# Mutating an antibody Fv against a Porphyromonadaceae HMA domain-containing protein

Target sequence: MQKSIYHIEKMDCPSEEQLIRMKLEPMEGIQSLVFDLPGRTLEVYHTADADAILSALETLQLQSTRGGGFHHCRERGVPHIAVG

Starting Fv: VH: QVQLQQPGAELVKPGASVKLSCKASGYDFTYSIMHWVKQRPGRGLEWIGRIIPFNDRTAYNEKFKSKATLTVDKPSSTAYMALSSLTSADSAVYYCARDRLFGPVAMDYWGQGTTLTVSS VL: QAVVTQESALTTSPGETVTLTCRSSTGAVTGGDLANWVQEKPDHLFTGLIGGTSKRVPGVPARFSGSLIGDKAALTITGGQTEDEAIYFCALHDSGLWVFGGGTKLTVL

The target was an HMA domain-containing protein from a Porphyromonadaceae bacterium. The site comprised helical residues within S15 to K23 and D51 to L60, along with loop residues including K10, P26, D49, Q61 and L62. Binder residues are labelled heavy or light, and numbering runs sequentially along each chain rather than by an antibody scheme.

All structures and binding outcomes here were computed, and none was measured. The starting Fv could not be placed on the target with confidence.

## 1. Light G96N

Carrying light G96N in CDR-L3, the binder was predicted to bind worse than the starting design. Neither version had a reliable pose, so no contact explained the difference. Glycine permits backbone shapes that other residues find costly, and this loop may have needed one. The mutation was dropped.

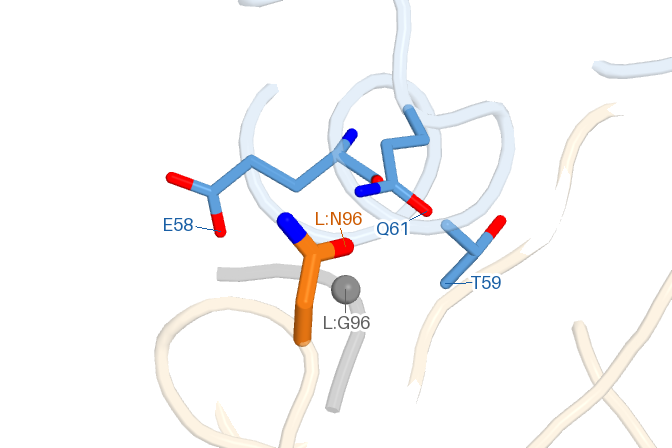
Light G96N with target E58, T59 and Q61, showing the old side chain in gray, the new one in orange and target residues in blue. Dashes in these pictures mark polar contacts in a single prediction; the discussion ignores those that don't recur across predictions.

## 2. Heavy I52F and light S95I

The predicted effect of heavy I52F with light S95I, judged against the starting design, was a reduction in binding. The first placed an aromatic ring in CDR-H2, and the second replaced a small polar side chain in CDR-L3 with a hydrophobic one. The pose remained uncertain, and their effects could not be separated. Neither was kept.

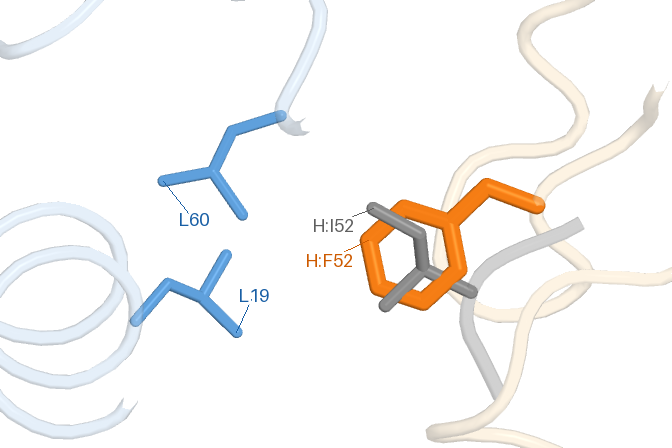
Heavy I52F with target L19 and L60.

## 3. Light G96T

When the binder took on light G96T, its modelled engagement with the target was impaired relative to the start. Again there was no trustworthy pose to inspect. Threonine and asparagine had now both fared worse than glycine, suggesting that this CDR-L3 position needed flexibility or had little room. The starting design remained the best design so far.

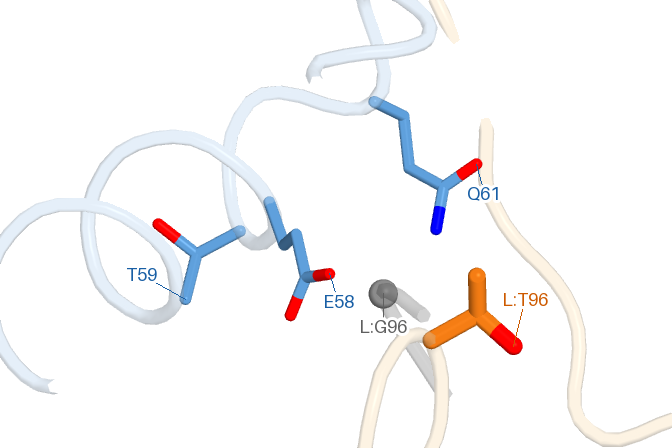
Light G96T with target E58, T59 and Q61.

## 4. Light G31S

For light G31S in CDR-L1, the prediction was improved binding over the start. The complex now had an interpretable pose, in which light S31 formed a hydrogen bond to target D49. A serine hydroxyl is a natural partner for a carboxylate, and this bond may have helped locate the light chain. The candidate became the best design so far.

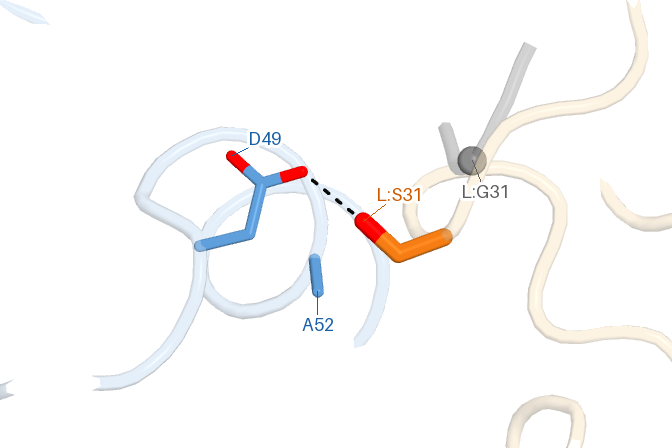
Light G31S with target D49 and A52.

## 5. Heavy N55P

Heavy N55P in CDR-H2 was evaluated next, and the result was a looser predicted binder than the best design so far. The asparagine had only grazed target L19, yet with proline the binder no longer had a dependable pose. Proline restricts the backbone and lacks an amide hydrogen, so a disturbed loop seemed a likelier cause than the loss of that faint contact. Heavy N55 stayed.

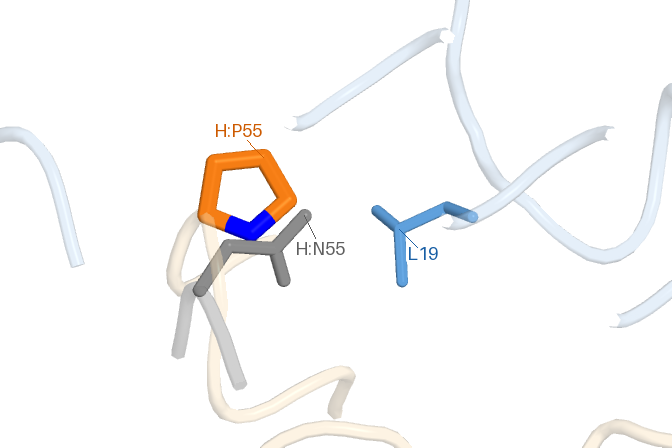
Heavy N55P with target L19.

## 6. Heavy R50M

Carrying heavy R50M in CDR-H2, the binder was predicted to bind far better than the best design so far. The arginine had hydrogen-bonded to the backbone of target T59 and rested against target Q61. Methionine gave up the bond but kept the Q61 contact.

New contacts appeared elsewhere: heavy Y31 met target L19, heavy R57 lay against target Q61, and the backbone of light G96 hydrogen-bonded to that same glutamine. A flexible, uncharged side chain is easier to bury than arginine and may have let the surrounding loops settle closer. The mutation was carried forward with light G31S.

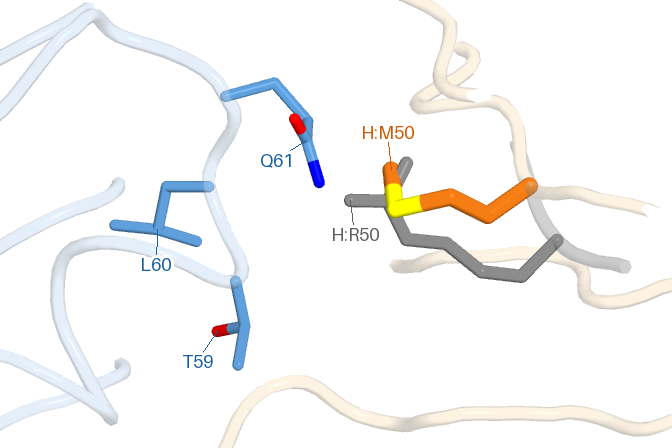
Heavy R50M with target T59, L60 and Q61.

## 7. Light D94N

The computed effect of light D94N on binding, judged against the best design so far, was about neutral. Neither aspartate nor asparagine made a persistent target contact from this CDR-L3 position, so the negative charge appeared to matter little. The mutation was not adopted.

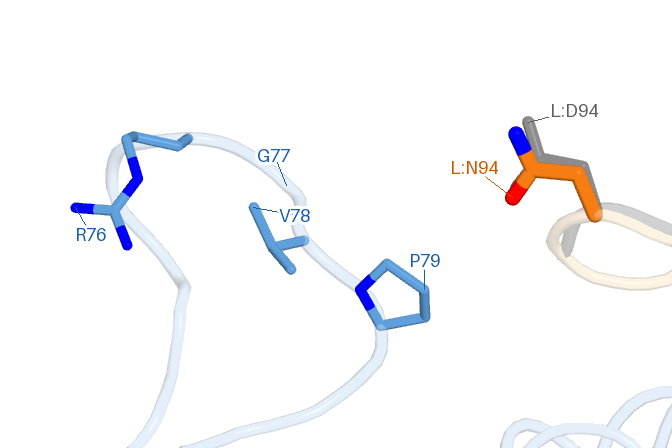
Light D94N with target R76, G77, V78 and P79.

## 8. Heavy R57T and light D94E

When the binder took on heavy R57T and light D94E, its predicted engagement fell far below that of the best design so far. Heavy R57 in CDR-H2 had reached across target K10, Q61 and L62, whereas the shorter threonine reached only Q61. Light E94, like the aspartate before it, had no lasting target contact, but neighboring light S95 lost its backbone hydrogen bond to target E58.

Losing the arginine's reach was a plausible cause, although the longer glutamate could also have shifted CDR-L3. Both mutations were discarded.

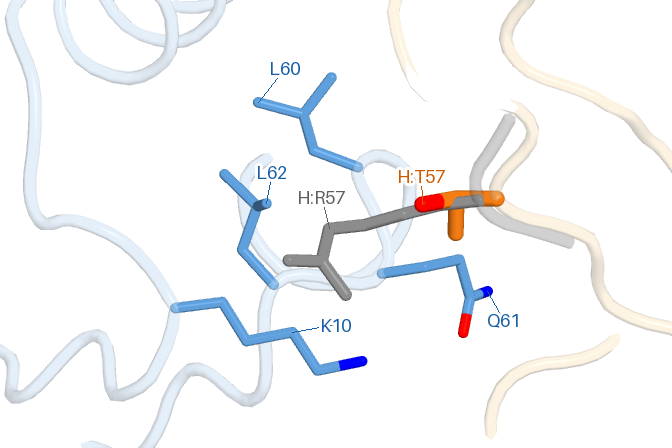
Heavy R57T with target K10, L60, Q61 and L62.

## 9. Heavy L101S and light L34Y

For heavy L101S with light L34Y, the prediction was much weaker binding than for the best design so far. Heavy L101 in CDR-H3 had lain against target M22, and light L34 in CDR-L1 against target S55. With both replaced, the binder could not be placed reliably. Serine may have removed useful hydrophobic surface, or tyrosine may have crowded the helix, but the candidate did not distinguish these explanations. Both leucines were retained.

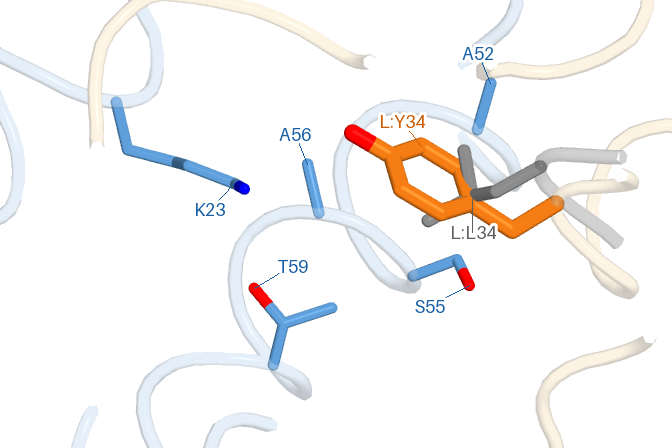
Light L34Y with target K23, A52, S55, A56 and T59.

## 10. Light G96F

The next candidate carried light G96F, and it was a far looser predicted binder than the best design so far. The glycine backbone had hydrogen-bonded to target Q61. Phenylalanine instead pressed against target E58 and Q61, and the backbone bond from light S95 to target E58 also disappeared.

The ring's contacts apparently did not make up for those bonds. Together with the earlier asparagine and threonine results, this suggested that CDR-L3 fitted best without a side chain here. The mutation was rejected.

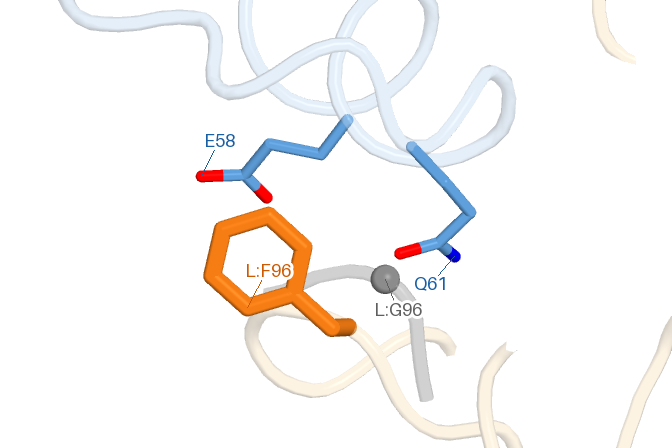
Light G96F with target E58 and Q61.

## 11. Heavy G103T and light H93L

Carrying heavy G103T and light H93L, the binder was expected to bind worse than the best design so far. In CDR-H3, threonine kept a backbone hydrogen bond to target K23 but lost the backbone-to-backbone bond that glycine had also made with it. In CDR-L3, leucine kept the histidine's contacts with target S55 and T59 but not E58.

Heavy Y31 also left target L19, and light S95 lost its backbone bond to target E58. A new salt bridge between light K55 and target E28 seemingly failed to compensate. Either mutation could have been responsible, and neither was kept.

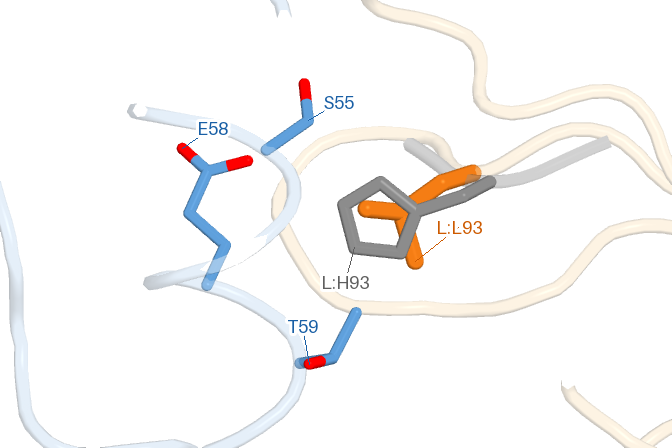
Light H93L with target S55, E58 and T59.

## 12. Heavy L101V and light G32K

The predicted effect of heavy L101V with light G32K, judged against the best design so far, was an improvement in binding. Leucine had contacted target M22, while valine nestled among L19, M22 and K23. Its compact, branched shape may have suited this largely nonpolar helix surface.

In CDR-L1, lysine preserved the glycine's backbone hydrogen bond to target S55 and added contact with target D51, a chemically agreeable neighbor for a positive side chain. Light H93 gained a hydrogen bond to target S55, while heavy F54 lost contact with target L19. Neither mutation could be credited alone, and both entered the best design so far.

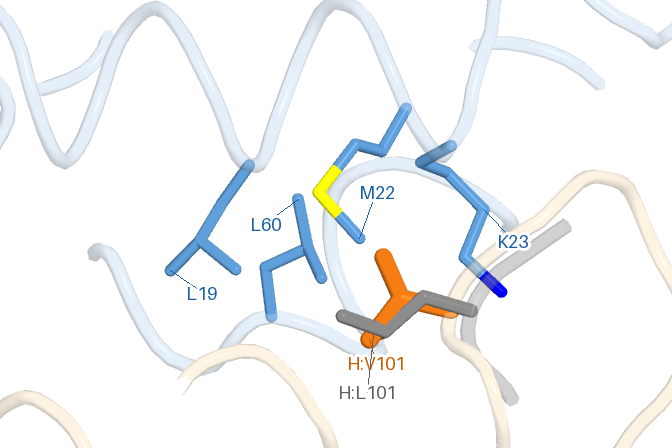
Heavy L101V with target L19, M22, K23 and L60.

## 13. Heavy R100P and heavy F102W

When the binder took on heavy R100P and heavy F102W in CDR-H3, its modelled engagement stayed about level with the best design so far. Proline, like arginine, only brushed target M22. Phenylalanine had touched target M22 and P26, whereas the larger tryptophan retained only P26. The contacts did not reveal whether both mutations were harmless or one offset the other. The pair was not adopted.

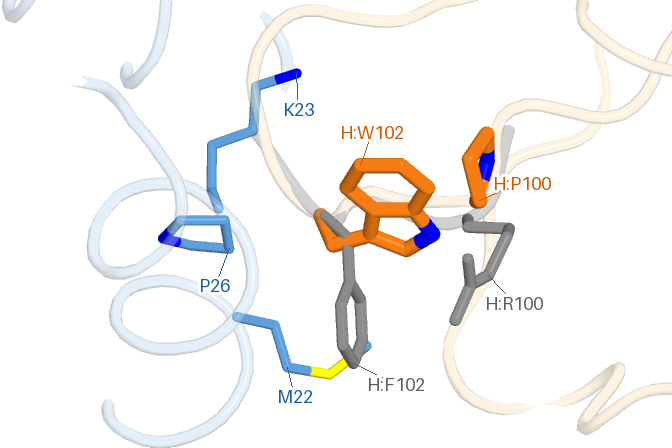
Heavy F102W and heavy R100P with target M22, K23 and P26.

## 14. Heavy R100P

For heavy R100P alone, the prediction was essentially unaltered binding relative to the best design so far. Contact with target M22 stayed marginal, suggesting that the arginine contributed little. This also implied that heavy F102W had been roughly neutral alongside the proline. Heavy R100 was retained.

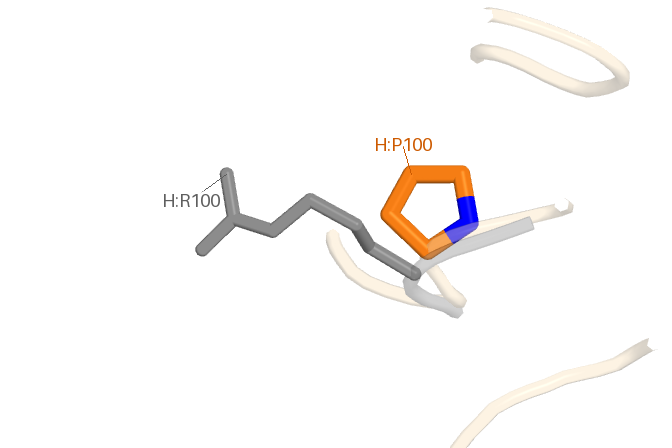
Heavy R100P, with no target residue near enough to be drawn.

## 15. Light S54H

Light S54H in CDR-L2 was evaluated, and the resulting binder was predicted to be about as tight as the best design so far. Serine had made no consistent target contact, while histidine reached target E28. That contact lay outside the main site and apparently added little. The mutation was not kept.

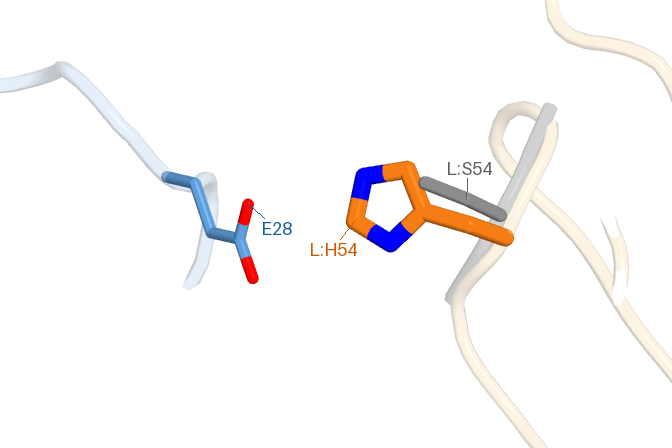
Light S54H with target E28.

## The final design and what the target wanted

Candidate 12 was the best overall, combining heavy R50M and L101V with light G31S and G32K. It had a confidently modelled interface and was predicted to bind far better than the start.

Final Fv: VH: QVQLQQPGAELVKPGASVKLSCKASGYDFTYSIMHWVKQRPGRGLEWIGMIIPFNDRTAYNEKFKSKATLTVDKPSSTAYMALSSLTSADSAVYYCARDRVFGPVAMDYWGQGTTLTVSS VL: QAVVTQESALTTSPGETVTLTCRSSTGAVTSKDLANWVQEKPDHLFTGLIGGTSKRVPGVPARFSGSLIGDKAALTITGGQTEDEAIYFCALHDSGLWVFGGGTKLTVL

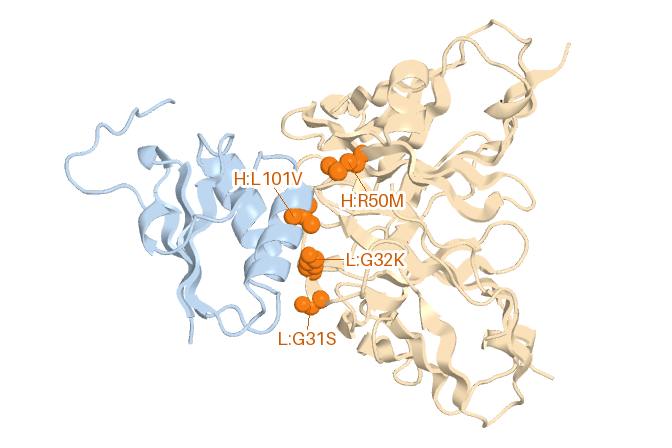
The whole final complex, with the target in pale blue, the binder in pale orange and side chains that differ from the start as orange spheres.

Along target S15 to P26, the predictions favored aromatic and hydrophobic side chains. Heavy Y31 spanned target S15, Q18, L19 and M22, with heavy F54, V101 and F102 adding cover and heavy G103 supplying backbone hydrogen bonds to target M22 and K23. Around target L60 and Q61, they favored nonpolar heavy M50, I52 and A59, the long reach of heavy R57, and glycine at light 96. Along target D49 to T59, the preferred design was mostly polar, with a small hydrogen-bond donor at light 31, lysine at light 32 and histidine at light 93, supported by light L34.

The predictions argued against arginine at heavy 50, proline at heavy 55 and every replacement tried for light G96. Less certainly, since these came in pairs, they disfavored shortening heavy R57, making heavy 101 polar, enlarging light L34, and replacing heavy G103 or light H93. Overall, they favored a close hydrophobic fit that left the loops' backbone hydrogen bonds intact.